Substitutions in an antibody Fv directed at a Rhodobacterales HPt domain

The target is an HPt (histidine phosphotransfer) domain-containing protein from Rhodobacterales. Its site is a mostly helical surface where acidic and hydrophobic side chains lie close together.

Target sequence: MIDWTRIRELRDEIGQDDFQEIVDLFLFEVEDTIAELDAVSGNACLLEQKLHFLKGSALNLGFEALSRHCRAGERAAAKGNPEDVDFAQLKDIFMRSRAAFFREVKTQLAA

Starting Fv: VH: QVQLVQSGAEVKKPGSSVKVSCKASGGTLSYTFFHWVRQAPGQGLEWIGRIFHPSGRANYNQKFKGRATITADKSTSTAYMELSSLRSEDTAVYYCARHDVTFLVLRTYWGQGTLVTVSS VL: QIQLTQSPSSLSASVGDRVTITCSASSSVSRIYWYQQKPGKAPKAWIYYTNNLESGVPSRFSGSGSGTDYTLTISSLQPEDFATYYCQQSISGRWTFGGGTKVEIK

Predicted complex (target, then binder):
């Protein structure tokens, strides 16, 4: 669900203070964008753009499951099938990934 | 497409200051670092410092701490590097580099460079 | 603080030769970036995360290494490859560059 190797690599490269701020920004923007998906569900182009953004953000944080589902949704929207995107599943995957992140972050980043 | 355009060449007297600008276009700056790197004639690359664009937090190579000031103006998407108490050894091309954290990888884009000549 | 030592500082080779440039770190690093710089031009990002080619970089270029020892290899040198190559690392946002390797075509 979470690629802690990717997260540690990012922290080491950019430094702890800016890493924490980037994580907070990513989580806020991902949550905000997911909350907006229903409002754009009828616009395949805009939905594709938002799913592309979510896919990239999830990869930067190592949220592998979220990234895979965003990629699948992005492809469906690009083919003109926005109705194939399961928003409830995306929300659930994000919330579970976020909960796992906060539960594990001290232990995983101390290593 | 990402572009970085730096201010023009400058000729300065010893003891004065110079402020080089770096204007970014293309992409979002939400996850962007601006790094400053210089290259004296015939020499290698030397890191001066960086700024995290969203927070304005700057970090410096210890060699330049006290002389270098790196700032950013969010409204114009422009980063600045100011170097004070100039000496002839500060003659160099000054580069800005944009280091984006968005998407799959960290990407680095370079400005064209700004020649700063310090002569008595 | 980490120092990066590049070897050789310069080399001269013929078109078609295999060229290897080394970058040694004073202590272990996670990954290395490589830049190509031609005279009078800004550096170009060339290889990121040790072994990933930037867009537009010919497949004759490759990167490898881990720990303290990293390499950039050109499998068959071309006239357009003459340049200076720099390795770079980042720890806690601080960038360190190697001294550069100047590649000249005979």

All structures and binding outcomes here are computed, and none comes from measurement. Binder residues carry H: or L: for the heavy or light chain, and target residues have no prefix. Numbering runs sequentially along each chain. Each trial modifies the reference, the best design so far, which is initially the starting Fv.

1. H:F52W+H:V105L. In CDR-H2, H:F52 rests against D18, E21 and I22, while H:V105 in CDR-H3 has no lasting target contact. The sequence containing this pair is predicted to bind more loosely than the reference. Tryptophan keeps the packing and adds a hydrogen bond to E21, and leucine remains unengaged, so the contacts do not explain the loss.

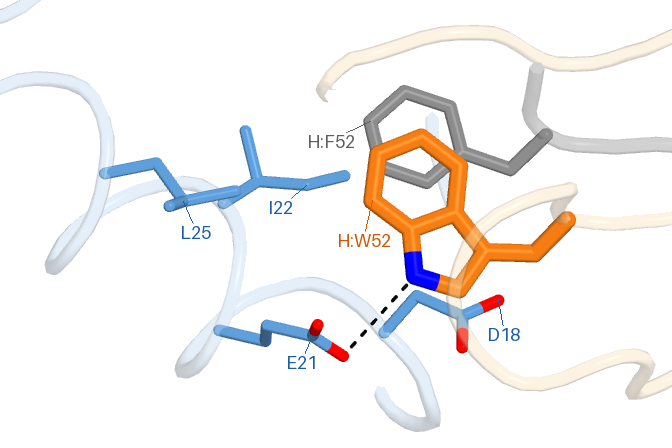
H:F52W is shown with the old side chain in gray, the new one in orange, and target residues D18, E21, I22 and L25 in blue. These views use one predicted model apiece and draw its polar contacts as dashes; a bond that most other predictions lack is treated as absent in the text.

2. H:P54L+L:R31H. H:P54 in CDR-H2 grazes L25, and L:R31 in CDR-L1 forms salt bridges with E9 and E13 and a hydrogen bond to the E9 backbone. The pair is expected to leave binding as is. Leucine still grazes L25, histidine makes only a hydrogen bond to E9, and H:F103 gains contact with G56. These salt bridges appear dispensable in this setting.

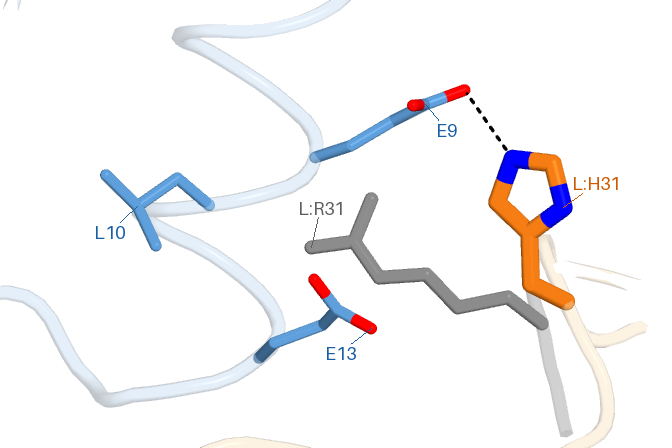
L:R31H is shown with target E9, L10 and E13.

3. H:R57N+H:F103H. H:R57 in CDR-H2 forms a salt bridge with D18, and the backbone of H:F103 in CDR-H3 hydrogen-bonds to N60. The modelled effect on binding is essentially nil. Asparagine only brushes D18, while histidine keeps the backbone bond and lies against L59, and L:S92 gains a backbone bond to E13. These additions may offset the lost bridge, or the bridge may matter little.

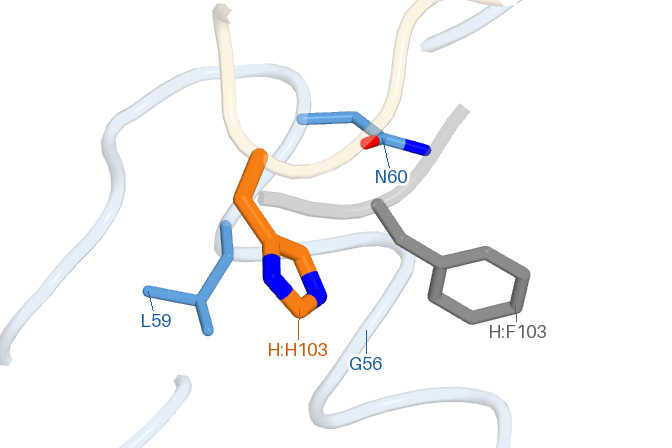
H:F103H is shown with target G56, L59 and N60, the old binder laid onto the new pose.

4. H:T102S+L:I91E. H:T102 in CDR-H3 lightly contacts N60, as L:I91 in CDR-L3 does D12 and E13. Predicted binding is probably indistinguishable from that of the reference. Both new side chains remain peripheral, which may explain why an added negative charge is tolerated near acidic residues.

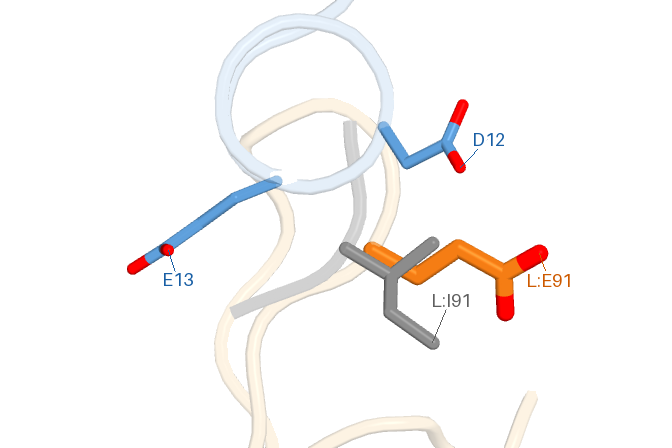
L:I91E is shown with target D12 and E13.

5. H:V101L. This CDR-H3 valine sits against L10. The variant should, by prediction, bind as well as the reference. The longer leucine also reaches I22, and H:S55 meets E21, but the extra packing brings no evident benefit.

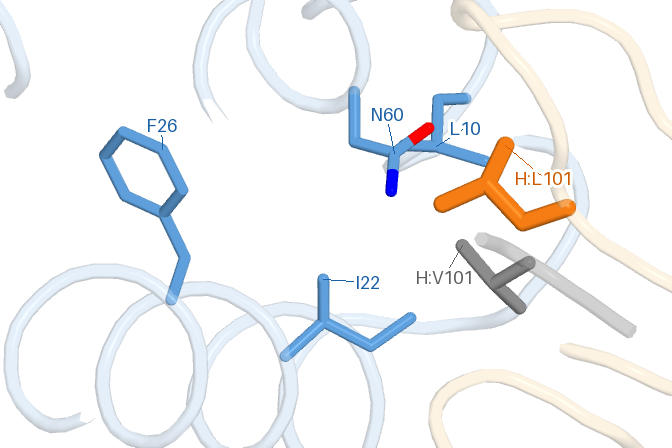
H:V101L is shown with target L10, I22, F26 and N60.

6. H:Y31H+H:R57K. H:Y31 in CDR-H1 lies against L25 and F26 and hydrogen-bonds to E29, while H:R57 pairs with D18. The binder with these substitutions underperforms the reference in computed binding. Histidine keeps the same partners and lysine keeps the salt bridge, leaving no obvious cause. A smaller, more polar ring may cover L25 and F26 less well, but its effect is not isolated.

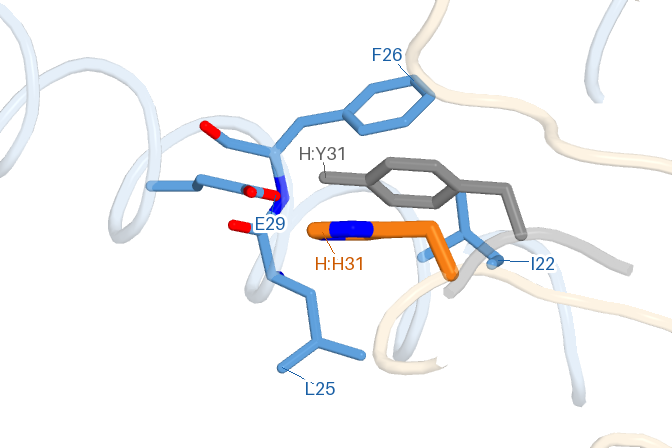
H:Y31H is shown with target I22, L25, F26 and E29.

7. H:F33I. This CDR-H1 phenylalanine contacts I14, D18 and I22. The sequence containing H:F33I is predicted to bind more loosely. Isoleucine reaches only I14, suggesting that the broad aromatic ring spans a patch that a shorter, branched side chain cannot.

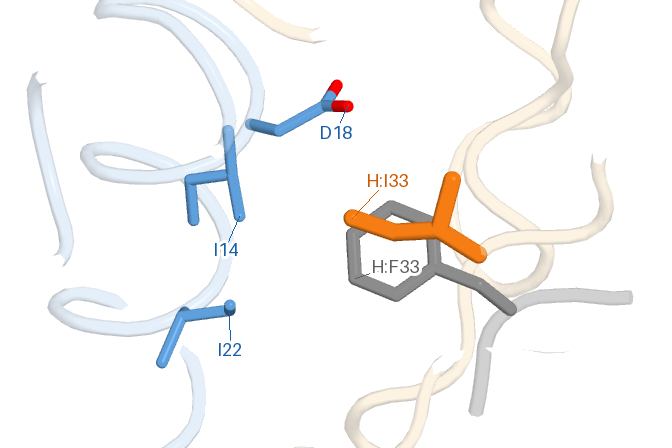
H:F33I is shown with target I14, D18 and I22.

8. H:R50Y+H:F52E. In CDR-H2, H:R50 forms a salt bridge with D18 and a hydrogen bond to the I14 backbone, and H:F52 covers D18, E21 and I22. The pair is expected to weaken binding greatly. The variant cannot be placed reliably on the target, so its contacts are unknown. Removing a positive charge while adding a negative one near D18 and E21 plausibly turns attraction into repulsion.

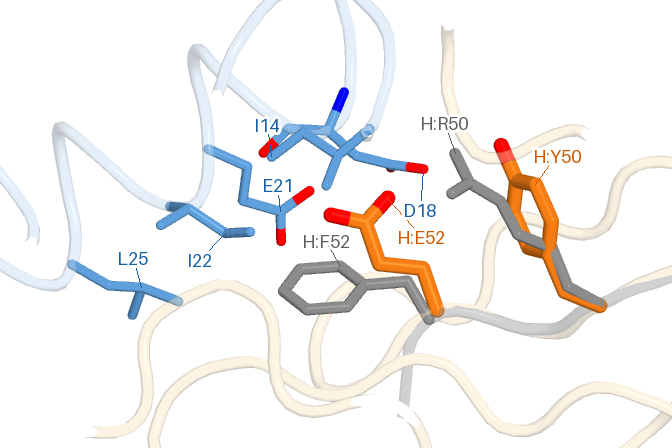
H:R50Y+H:F52E is shown with target I14, D18, E21, I22 and L25, the variant laid onto the earlier design's pose.

9. H:R57Y+H:V105H. H:R57 pairs with D18, and H:V105 makes no persistent contact. Relative to the reference, the variant reduces modelled binding. Neither new residue engages the target steadily. The lost salt bridge is an incomplete explanation, since trial 3 loses it without penalty; tyrosine's bulk or the change within CDR-H3 may contribute.

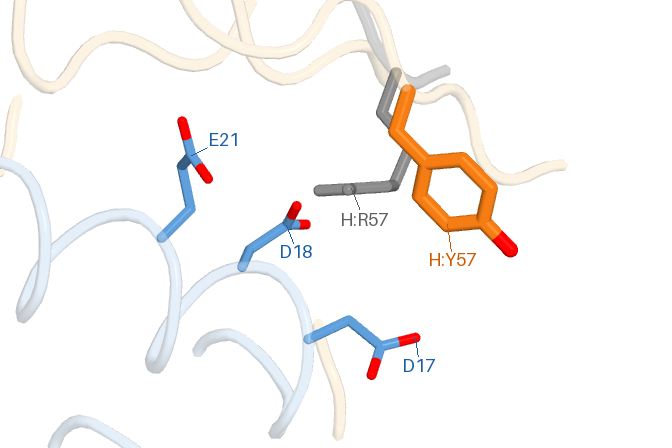
H:R57Y is shown with target D17, D18 and E21.

10. H:L104N+H:L106Y. In CDR-H3, H:L104 skims R6, L59 and N60, and H:L106 rests on L10 and E13. In the prediction, this pair is probably indistinguishable from the reference. Asparagine brushes L59 and N60, tyrosine only grazes E13, and H:F103 loses its backbone bond to N60. The thinner contacts do not explain the unchanged outcome.

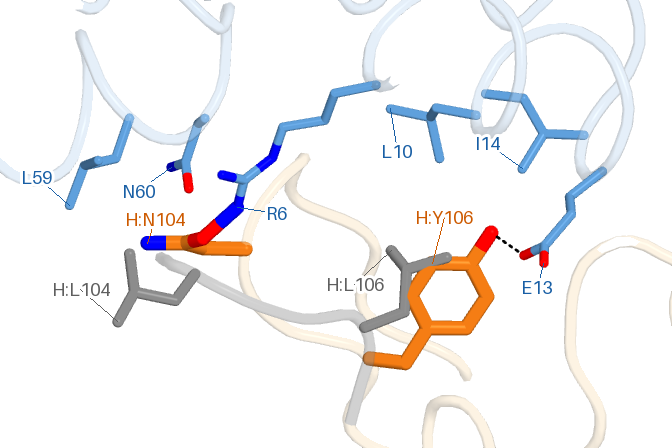
H:L104N+H:L106Y is shown with target R6, L10, E13, I14, L59 and N60.

11. H:H99N+L:S92D. H:H99 in CDR-H3 is in marginal contact with E13, and L:S92 in CDR-L3 shares a backbone hydrogen bond with D12. As modelled, the variant should bind more tightly, and it replaces the starting Fv as the reference. H:N99 has no steady contact, while L:D92 bonds to the backbones of both D12 and E13. L:S30 now meets E9, L:Y49 hydrogen-bonds to E9, and L:R31 bonds to the R6 backbone. The light chain may settle more closely, though neither substitution can be credited alone.

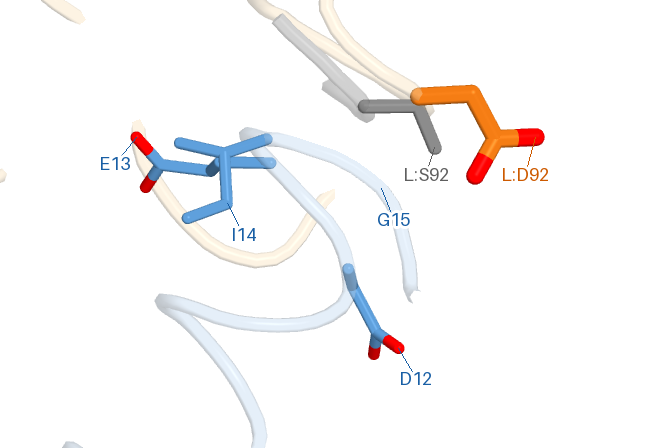
L:S92D is shown with target D12, E13, I14 and G15.

12. L:D92K. The aspartate bonds through its backbone to D12 and E13. The binder with lysine matches the reference in predicted binding, and L:D92 stays. The backbone bonds survive the charge reversal, although L:Y49 loses its packing against E9. Negative charge at this position is therefore unlikely to explain trial 11.

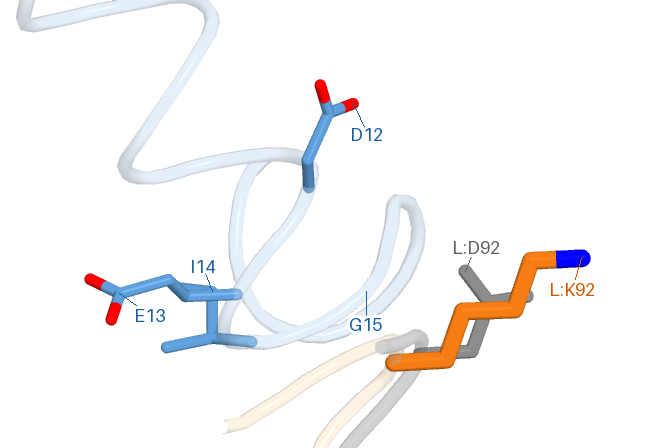
L:D92K is shown with target D12, E13, I14 and G15.

13. H:L104Q+L:G93H. In the current reference H:L104 lies against R6 and I7, and L:G93 in CDR-L3 shares a backbone hydrogen bond with E13. The sequence containing this pair is predicted to bind far more loosely. No dependable structure of the complex emerges. A polar residue at H:104 is tolerated in trial 10, so crowding where glycine closely approaches the target is plausible, but the backgrounds differ and neither substitution is isolated.

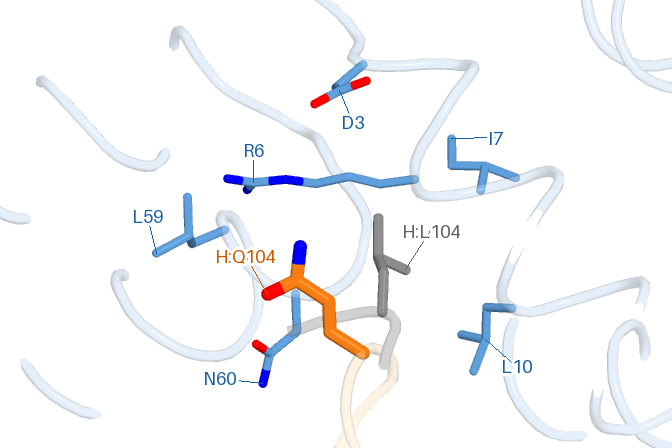
H:L104Q is shown with target D3, R6, I7, L10, L59 and N60.

14. H:V101L+H:F103P. H:V101 contacts L10, while H:F103 rests on L59 and bonds through its backbone to N60. The pair is expected to improve binding and is carried forward. Leucine contacts L10 and N60, proline stays against L59, and new backbone bonds join H:L104 to N60 and L:G93 to I14. The H:103 bond to N60 is lost, as is packing of H:F52 on D18 and L:R31 on E13. Since H:V101L alone is neutral in the starting Fv, proline may favorably reshape the loop, possibly in cooperation with leucine.

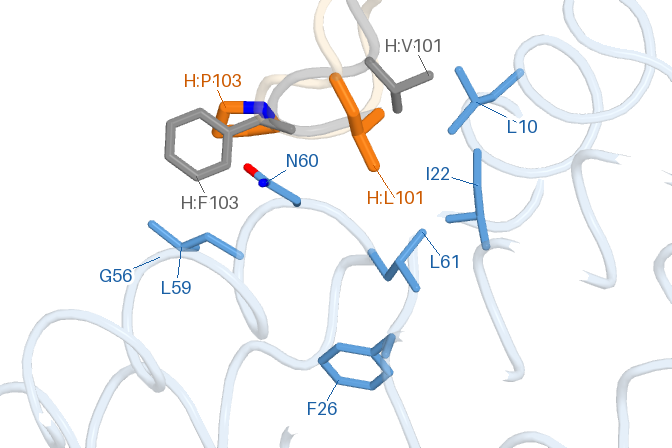
H:V101L+H:F103P is shown with target L10, I22, F26, G56, L59, N60 and L61.

15. H:S30I. This CDR-H1 serine just reaches L25 and E29. The substitution does essentially nothing to computed binding. Isoleucine grazes only L25, H:F52 regains D18, and H:Y31 loses its hydrogen bond to E29. A hydrophobic side chain seems to find little to cover here.

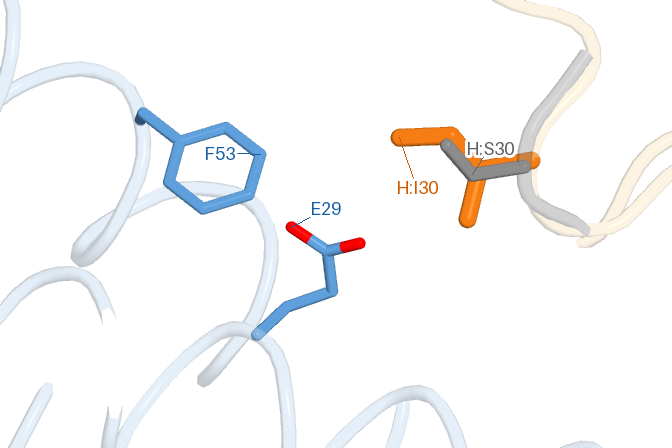
H:S30I is shown with target E29 and F53.

16. H:T102S. The threonine lightly contacts N60. Modelled binding is probably indistinguishable from that of the reference. Serine makes the same slight contact, suggesting, in line with trial 4, that the threonine methyl group contributes little.

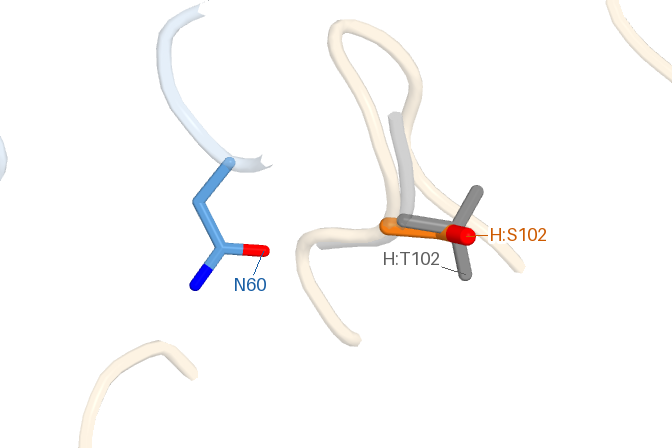
H:T102S is shown with target N60.

17. L:S90V. This CDR-L3 serine sits against E13 and hydrogen-bonds to its backbone. By prediction, the variant should bind far less tightly than the reference. Valine keeps the packing but has no hydroxyl, and the bond disappears. H:L104 also loses its N60 bond and L61 contact, and H:L106 leaves L10. The small polar side chain may thus help to seat CDR-H3 as well as its own loop.

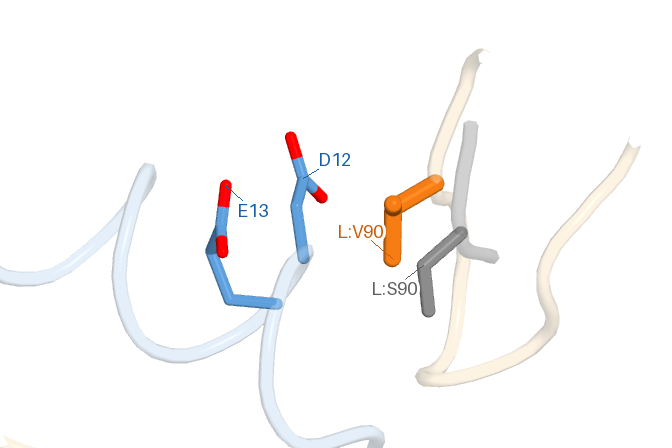
L:S90V is shown with target D12 and E13.

18. H:S30K. The serine makes only glancing contact with L25 and E29. The binder with H:S30K is predicted to outbind the reference and replaces it. Lysine forms a salt bridge with E29, and H:F52 regains D18. That packing also returns with the neutral H:S30I, so the charge pair is the likelier cause.

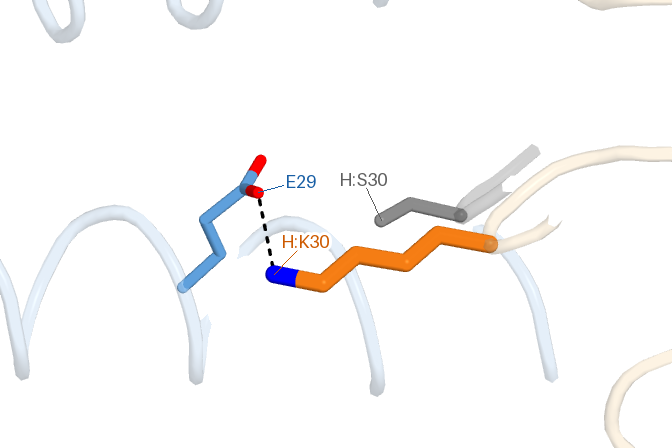
H:S30K is shown with target E29.

The best design carries H:S30K+H:H99N+H:V101L+H:F103P+L:S92D and is predicted to bind far better than the starting Fv.

Final Fv: VH: QVQLVQSGAEVKKPGSSVKVSCKASGGTLKYTFFHWVRQAPGQGLEWIGRIFHPSGRANYNQKFKGRATITADKSTSTAYMELSSLRSEDTAVYYCARNDLTPLVLRTYWGQGTLVTVSS VL: QIQLTQSPSSLSASVGDRVTITCSASSSVSRIYWYQQKPGKAPKAWIYYTNNLESGVPSRFSGSGSGTDYTLTISSLQPEDFATYYCQQSIDGRWTFGGGTKVEIK

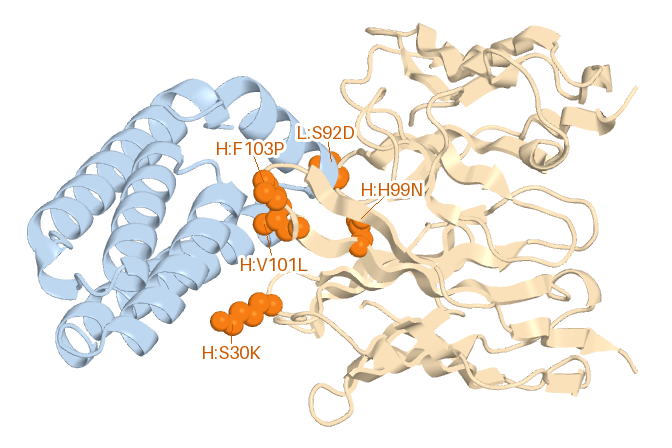
The final complex is shown with the target in pale blue, the binder in pale orange, and side chains that differ from the start as orange spheres.

The predictions favor a binder that covers the target's I14, I22, L25 and F26 with aromatic rings at H:Y31, H:F33 and H:F52, the evidence being most direct for H:F33. They favor positive charges beside this patch, with H:K30 reaching E29 and H:R50 retained at D18, whereas the salt bridges of H:R57 and L:R31 appear more replaceable. In CDR-H3 they favor H:L101 together with H:P103, in a hydrophobic loop that meets L10 and L59 and bonds to the N60 backbone. In CDR-L3 they favor small residues, L:S90 and probably L:G93, hydrogen-bonded to the backbone around E13. H:N99 and L:D92 are favored as a pair, although lysine serves equally at L:92, and H:102 accepts serine or threonine.

The predictions argue against isoleucine at H:33 and valine at L:90. On the less specific evidence of paired substitutions, they also disfavor making CDR-H2 more acidic opposite D18 and E21, and combining a bulky residue at L:93 with a polar one at H:104.